The target is the phosphocarrier protein HPr from Clostridia.

Target sequence: MLNKKFTIISAEGLHLRTAGILANELCKYDCDSEILYKGDMINAKSLLNIMAACIKCGDEIELQCNGIDEKEAIEKAEKLIASDFNVD

Starting antibody Fv, numbered sequentially along each chain: VH: DVQLVESGGGLVQPGGSRKLSCAASGFTFDDSAMHWVRQAPEMGLEWVAYISADGASIYYGDTVKGRFTISRDNPKNTLFLQMTSLRSEDTAMYYCARRRYTDGIDTRDFGYWGQGTSVTVSS VL: NIMLTQSPSSLAVSAGERVTMSCKSTQSLFNPRLGNNYLAWYQQKPGQSPKLLIYWASTRHSGVPDRFTGSGSGTDFTLTINSVQPEDLAVYYCHQYVGIRTFGGGTKLEIK

A model of the two together, with the target as the first chain:
């Protein structure tokens, strides 16, 4: 199991487009992926669960991945967030 | 419909080599991590290897590590297992398997299996 | 690795009888945050590949007859076939997918 903290820098936070990109990419991995945000654990593979959390620009989240490819899932999330969800 | 079709099995002498293939269709192959699972004739199922969707990440079961190489050709929708230094305990039916993701829900079980290809290691 | 132990290794029953088989894990398969047990049951008929029956310990996969019931949580799990049919002749495997994926040794069901 691996945990990593991220600050959300996108102006829209994790909402619609950015939440969709994150959830869709994490769904490619075999491991569980969960977001800890303000004491709540959120299914990071679910667009609807991420949107319902109302995560805003400047907020900190902790991504927890547990499974065989947990390292790769965390690294992909880091790249997405650092690039402000610029995927091609 | 998801289809996985293994090939390349057969009889091999101990210490020999063999390359298995798995042809995939009915889903976006380059968005899916893939697995090999084997079943010895009188044994249960054993997970063998994993490869990520982009091929950058690879893991093996302890019993095959150092002897087997998993790879994929995404343009050709094909998964491979290169086996070397084969032993009698590698005799098994080899399946490719895929995690089930349905209606936006990742259930993570192996919901998709091929029909398998048989490898027999015997002198 | 998380080890799965199935029992019995085999059993034989008459059609129409109720059967119960066990799968025990060396570690909890329950995720309390998402509320799921990461255990599946597979049916493997002679000459066929495994077929998913139950996921999340108790959820029946689409198309699986309702005579198949999965139950249990944490470390102790049960597959029940309420009224066994001749076509249920198979080996049944449990599978955990919390971490590195492992399988039970199987329970062979024969119909007298």
């Amino acid at each position: 199991m691996l945990n990593k903290k991220f600050t959300i820098i996108s102006a829209e936070g994790l909402h619609l487009r950015t939440a969709g990109i994150l959830a869709n990419e994490l769904c490619k991995y075999d491991c569980d992926s969960e977001i800890l945000y303000k004491g709540d654990m959120i299914n990071a593979k679910s667009l609807l669960n991420i949107m319902a959390a109302c995560i805003k620009c400047g907020d900190e989240i902790e991504l927890q991945c547990n499974g065989i490819d947990e390292k790769e899932a965390i690294e992909k999330a880091e790249k997405l967030i650092a690039s402000d969800f610029n995927v091609d | 419909d998801v289809q996985l079709v293994e090939s390349g099995g057969g009889l091999v002498q101990p210490g020999g080599s063999r390359k298995l293939s798995c042809a995939a269709s009915g889903f976006t192959f380059d968005d899916s991590a893939m697995h090999w699972v084997r079943q010895a004739p009188e044994m249960g199922l054993e997970w063998v290897a994993y490869i990520s969707a982009d091929g950058a990440s690879i893991y093996y079961g302890d019993t095959v590590k150092g002897r087997f190489t998993i790879s994929r050709d995404n343009p050709k929708n094909t998964l491979f297992l290169q086996m070397t230094s084969l032993r009698s305990e590698d005799t098994a039916m080899y399946y490719c398997a895929r995690r089930r993701y349905t209606d936006g829900i990742d259930t993570r079980d192996f919901g998709y299996w091929g029909q398998g290809t048989s490898v027999t290691v015997s002198s | 690795n998380i080890m799965l132990t199935q029992s019995p290794s085999s059993l034989a029953v008459s059609a129409g009888e109720r059967v119960t088989m066990s799968c025990k894990s060396t570690q909890s398969l329950f995720n309390p945050r998402l509320g799921n047990n990461y255990l599946a049951w597979y049916q493997q008929k002679p000459g066929q590949s495994p077929k998913l029956l139950i996921y999340w310990a108790s959820t029946r996969h689409s198309g699986v007859p309702d005579r198949f019931t999965g139950s249990g949580s944490g470390t102790d799990f049960t597959l029940t076939i309420n009224s066994v049919q001749p076509e249920d002749l198979a080996v049944y495997y449990c599978h955990q997918y919390v971490g590195i994926r492992t399988f039970g040794g199987g329970t062979k069901l024969e119909i007298k």

All structures here, and every gain, loss or lack of change in binding, are computed rather than measured.

## Trial 1: Heavy 106

The first mutation is heavy Asp106→Asn, in CDR-H3, where the aspartate forms a salt bridge with target Lys45. With this mutation, predicted binding weakens, and the starting design remains the template.

The asparagine still touches Lys45 and hydrogen-bonds to the backbone of target Tyr29 and Asp30. The lost charge pair may matter in this template, but hydrogen bonds also come and go elsewhere, leaving the cause uncertain.

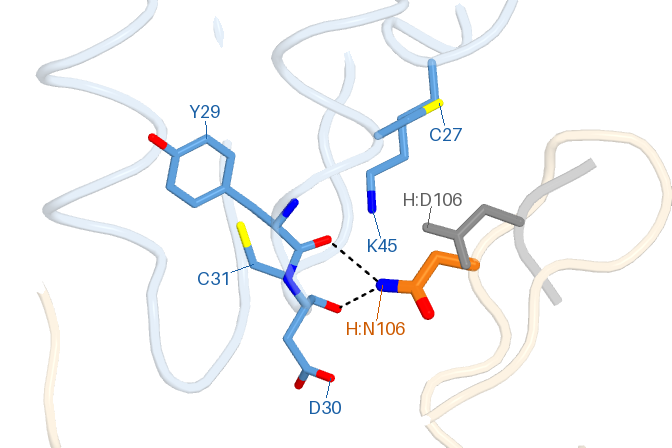
Heavy Asp106→Asn near target Tyr29, Asp30 and Lys45, with the old side chain gray, the new one orange and target residues blue. In every panel, a dashed line is a polar contact in that particular model; some don't hold up in repeat predictions, and the text doesn't count them.

## Trial 2: Heavy 57

Heavy Ser57→Ala removes a CDR-H2 hydroxyl that hydrogen-bonds to Glu72, on a target helix. In the model, this appears to boost binding, and the variant becomes the template.

Alanine keeps the contact with Glu72 without the hydrogen bond. A hydroxyl must shed water to enter an interface, and this one's bond may not have repaid that cost.

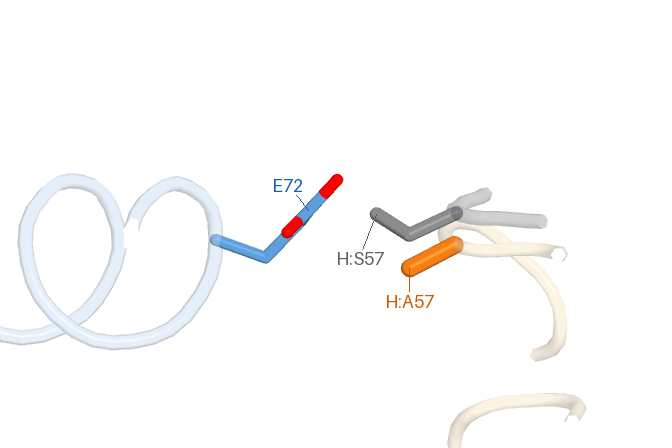
Heavy Ser57→Ala beside target Glu72.

## Trial 3: Heavy 31

Heavy Asp31→Met replaces a CDR-H1 residue that forms a salt bridge with target Lys28. The variant is expected to gain a great deal of affinity, and it is carried forward.

Methionine lies against both Lys28 and Asn24 of the same target helix. Nearby, heavy Ala53 gains a backbone-to-backbone hydrogen bond with Lys28, heavy Ser52 meets target Tyr29, and heavy Tyr50 bonds to the backbone of target Asp30. Lysine has a long hydrocarbon stem, so a flexible nonpolar partner may suit it, while also letting CDR-H2 settle closer.

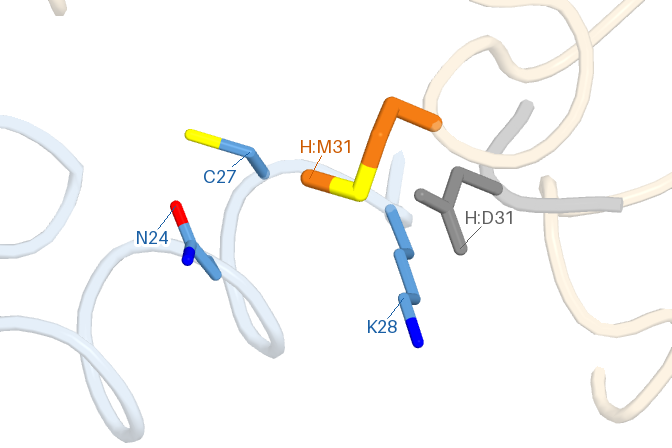
Heavy Asp31→Met with target Asn24, Cys27 and Lys28.

## Trial 4: Heavy 50 and 99

Heavy Tyr50→Phe/Arg99→Lys alters CDR-H2 and CDR-H3. Tyr50 hydrogen-bonds to target Asp69 and the Asp30 backbone, and Arg99 to the backbone of target Cys27 and Tyr29. Predicted binding strength seems lower than for the template, so the pair is dropped.

Phenylalanine still contacts target Asp30, Ile68 and Asp69 but cannot supply the hydrogen bonds. Lysine keeps the bond to Tyr29 and loses that to Cys27. Poorer polar pairing is a plausible cause, though neither mutation can be singled out.

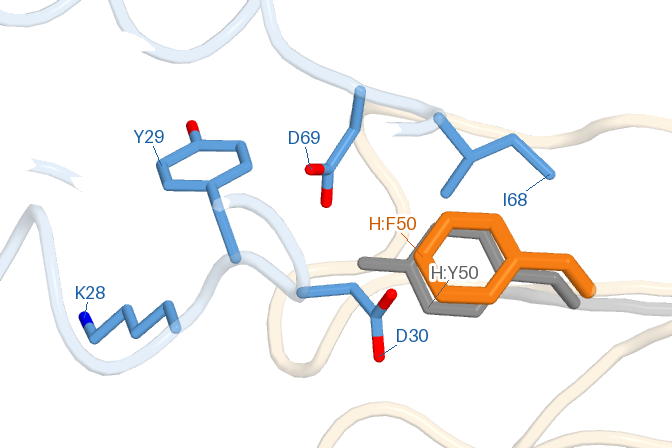
Heavy Tyr50→Phe among target Asp30, Ile68 and Asp69.

## Trial 5: Heavy 33 and 56

Heavy Ala33→Pro/Ala56→Asp replaces residues at the edge of contact: Ala33 grazes target Lys28, and Ala56 grazes target Tyr29 and Glu72. Judged against the template, the pair confers improved binding in the prediction and is adopted.

Proline rests against Lys28 and Tyr29. Asp56 takes over a hydrogen bond to Tyr29 from heavy Asp54, which now forms a salt bridge with Lys28. The gain may come from enclosing these target residues more fully, or from proline stiffening CDR-H1, but the contributions cannot be separated.

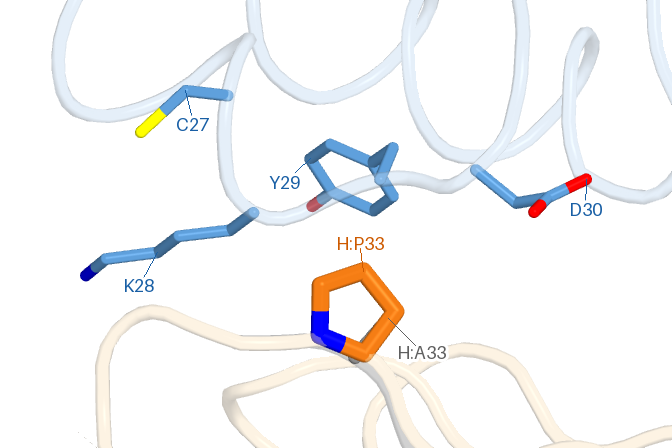
Heavy Ala33→Pro beside target Lys28 and Tyr29.

## Trial 6: Heavy 104

Heavy Gly104→Leu adds a side chain to a CDR-H3 residue whose backbone hydrogen-bonds to target Asn43. With the leucine, computed binding holds steady, and the template is unchanged.

The backbone bond survives, and leucine reaches target Ser46 and Leu48. There is room for it, but the extra contact brings no evident benefit.

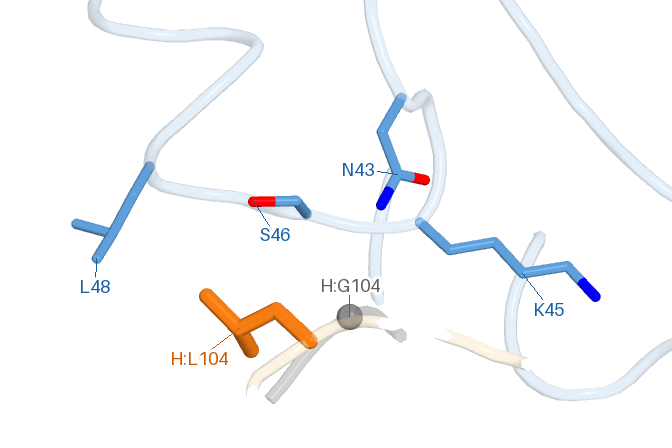
Heavy Gly104→Leu near target Asn43, Ser46 and Leu48.

## Trial 7: Heavy 50

Heavy Tyr50→Lys replaces the ring that touches target Asp30, Ile68 and Asp69 and hydrogen-bonds to both aspartates. The mutation appears neutral in the model, so tyrosine stays.

Lysine gives up Asp30 but keeps Ile68 and forms a salt bridge with Asp69. Like tyrosine, and unlike phenylalanine, it offers Asp69 a hydrogen-bond donor, which may be what this position needs.

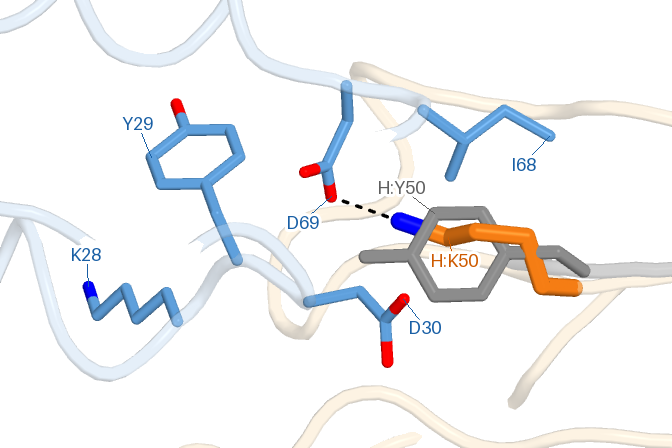
Heavy Tyr50→Lys with target Asp30, Ile68 and Asp69.

## Trial 8: Heavy 101 and light 34

This trial combines heavy Tyr101→His/light Leu34→Val. The CDR-H3 tyrosine touches target Cys27 and bonds to the Lys45 backbone, while the CDR-L1 leucine covers target Asp32 and Glu34. The variant is predicted to keep the template's affinity and is not adopted.

Histidine retains only the Cys27 contact, and the shorter valine just brushes Glu34. The lost interactions probably contribute little.

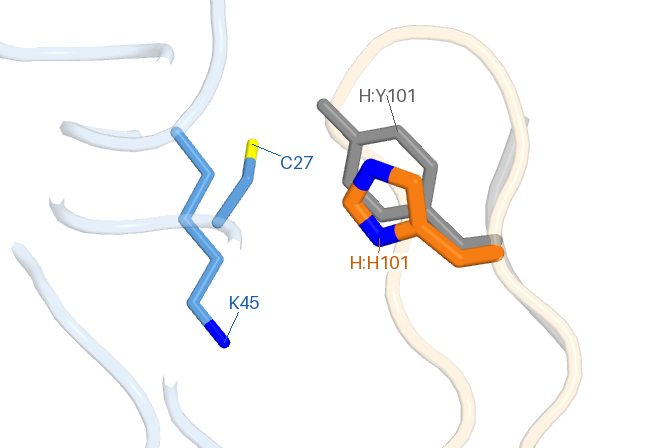
Heavy Tyr101→His near target Cys27 and Lys45.

## Trial 9: Heavy 53

Heavy Ala53→Trp enlarges the CDR-H2 residue that sits against target Lys28 and bonds to it backbone to backbone. Modelled binding strength seems far lower than for the template, which is retained.

Tryptophan touches Lys28 and hydrogen-bonds to target Tyr29, but the backbone bond disappears. Heavy Met31 also loses target Asn24, and heavy Tyr50 loses target Asp30. The bulky ring probably disrupts the close fit that arose in trial 3.

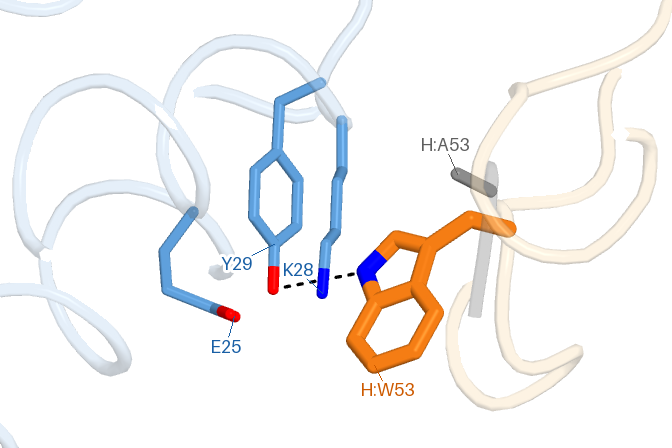
Heavy Ala53→Trp beside target Glu25, Lys28 and Tyr29.

## Trial 10: Heavy 30 and light 99

In heavy Asp30→Arg/light Gly99→Val, both original residues are peripheral: the CDR-H1 aspartate skims target Lys28, and the CDR-L3 glycine skims target Gly67 and Ile68. Judged against the template, the pair confers no predicted change in binding and is set aside.

Arginine finds no lasting partner. Valine meets Gly67 and Ile68, but light Ile100 loses Ile68, suggesting that one contact merely replaces another.

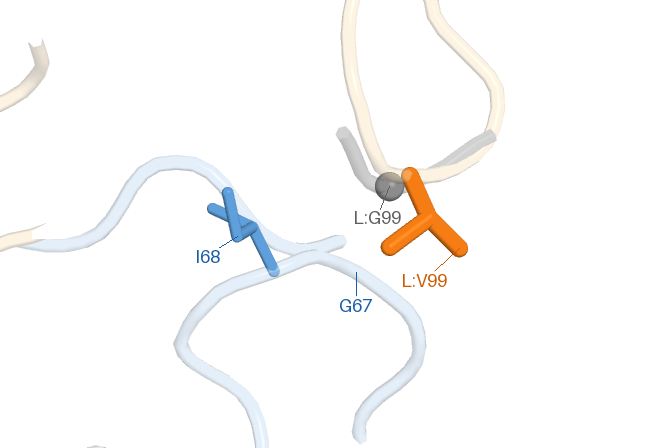
Light Gly99→Val against target Gly67 and Ile68.

## Trial 11: Heavy 106

Heavy Asp106→Trp puts a large ring in place of the salt bridge to target Lys45. With tryptophan, predicted binding holds steady, and the template stands.

The ring only grazes target Cys27, and heavy Tyr101 and Gly104 lose their target contacts. This edge of CDR-H3 thus seems dispensable in the current template, and salt-bridge loss alone is a poor explanation for trial 1.

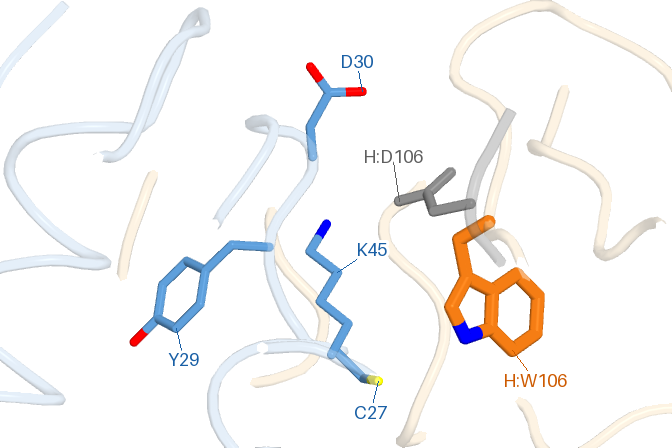
Heavy Asp106→Trp near target Cys27 and Lys45.

## Trial 12: Heavy 101 and 106

Heavy Tyr101→Asp/Asp106→Asn changes the tyrosine touching target Cys27 and the Lys45 backbone, along with the aspartate paired with Lys45. The combination appears neutral in the calculation and is not kept.

Asp101 makes no stable contact, while Asn106 hydrogen-bonds to target Asp32 and Lys45. Asn106 was unfavorable in trial 1, but both the template and the accompanying mutation differ here, so its effect probably depends on context.

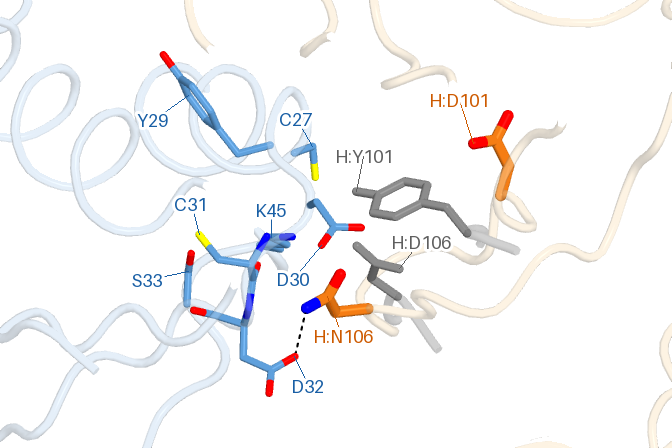
Heavy Tyr101→Asp/Asp106→Asn near target Cys27, Asp32 and Lys45.

## Trial 13: Light 34 and 99

Light Leu34→Lys/Gly99→Tyr replaces the leucine over target Asp32 and Glu34 and the glycine near target Gly67 and Ile68. The variant is expected to match the template's affinity, so the template stays.

Lysine forms salt bridges with both acids, and tyrosine hydrogen-bonds to target Asn66, Glu70 and the Met1 backbone. However, light Ile100 loses Ile68, and heavy Pro33 and Arg99 lose target Tyr29. These losses, or the cost of displacing water from polar groups, may cancel the gains.

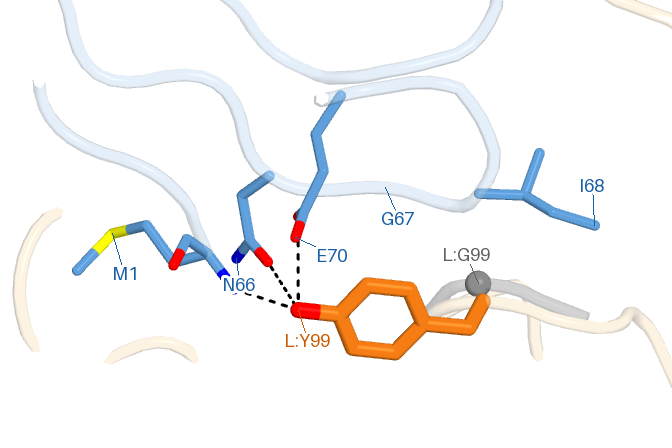
Light Gly99→Tyr among target Met1, Asn66, Gly67 and Glu70.

## Trial 14: Heavy 57 and 108

Heavy Ala57→Lys/Arg108→Asn changes the alanine against target Glu72 and the CDR-H3 arginine that forms salt bridges with target Asp30 and Asp32. Computed binding strength seems far below the template's, and the pair is discarded.

Lysine touches Glu72 without forming a salt bridge. Asparagine keeps only a bond to the Asp30 backbone, and heavy Ala53 loses its backbone bond to target Lys28. Removing a positive charge from the acidic patch is a likely cause, but crowding by Lys57 could also contribute.

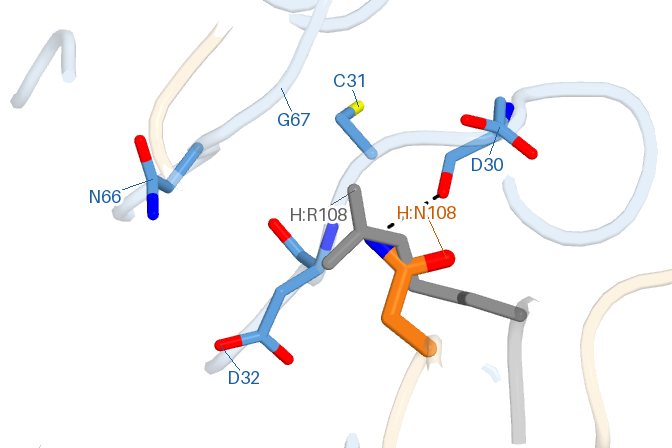
Heavy Arg108→Asn beside target Asp30, Cys31 and Asp32.

## Trial 15: Light 33

Light Arg33→Trp replaces a CDR-L1 residue lying against target Met1 and Gln64. Judged against the template, it confers no change in modelled binding and is not adopted.

Tryptophan keeps only the Met1 contact. The arginine has no salt bridge to lose in this template, which may explain the tolerance.

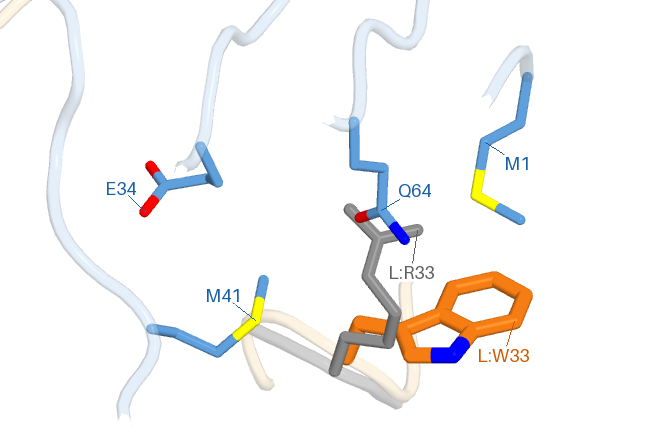
Light Arg33→Trp near target Met1 and Gln64.

## What the predictions favor

The best design is the template from trial 5, carrying heavy Asp31→Met/Ala33→Pro/Ala56→Asp/Ser57→Ala. It is predicted to bind far better than the starting design, with a confidently modelled interface.

Final sequence: VH: DVQLVESGGGLVQPGGSRKLSCAASGFTFDMSPMHWVRQAPEMGLEWVAYISADGDAIYYGDTVKGRFTISRDNPKNTLFLQMTSLRSEDTAMYYCARRRYTDGIDTRDFGYWGQGTSVTVSS VL: NIMLTQSPSSLAVSAGERVTMSCKSTQSLFNPRLGNNYLAWYQQKPGQSPKLLIYWASTRHSGVPDRFTGSGSGTDFTLTINSVQPEDLAVYYCHQYVGIRTFGGGTKLEIK

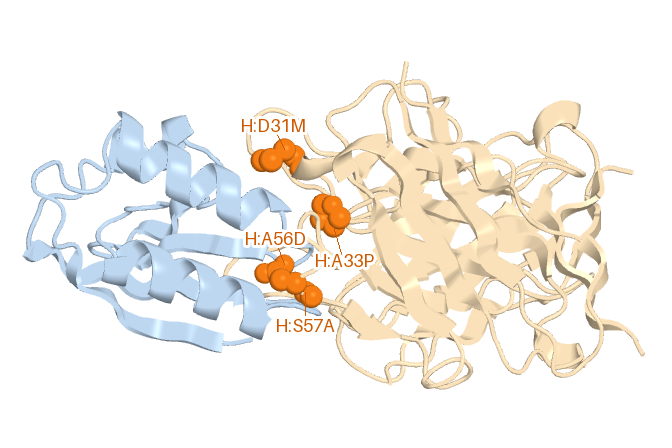
The final complex, with the target pale blue, the binder pale orange and the side chains that differ from the start shown as orange spheres.

The predictions favor a close fit around target Lys28 and Tyr29: a flexible nonpolar residue at heavy 31, a small one at heavy 53, and heavy Pro33 with Asp56, which were tested only together. Beside target Glu72, heavy 57 does better with alanine than serine.

The target's acidic loop residues and neighboring Asp32 appear to want donors and positive charge. Tyrosine or lysine at heavy 50 serves Asp69, and heavy Arg108 pairs with Asp30 and Asp32, while heavy Arg99 bonds to the nearby backbone. The evidence for both arginines comes from double mutations.

Heavy 30, 101 and 104 and light 33, 34 and 99 tolerate the changes tried without predicted gain, and heavy 106 depends on context. The predictions argue against bulk at heavy 53, against stripping donors or charge from heavy 50, 99 and 108, and against adding peripheral contacts at the expense of the fit around Lys28 and Tyr29.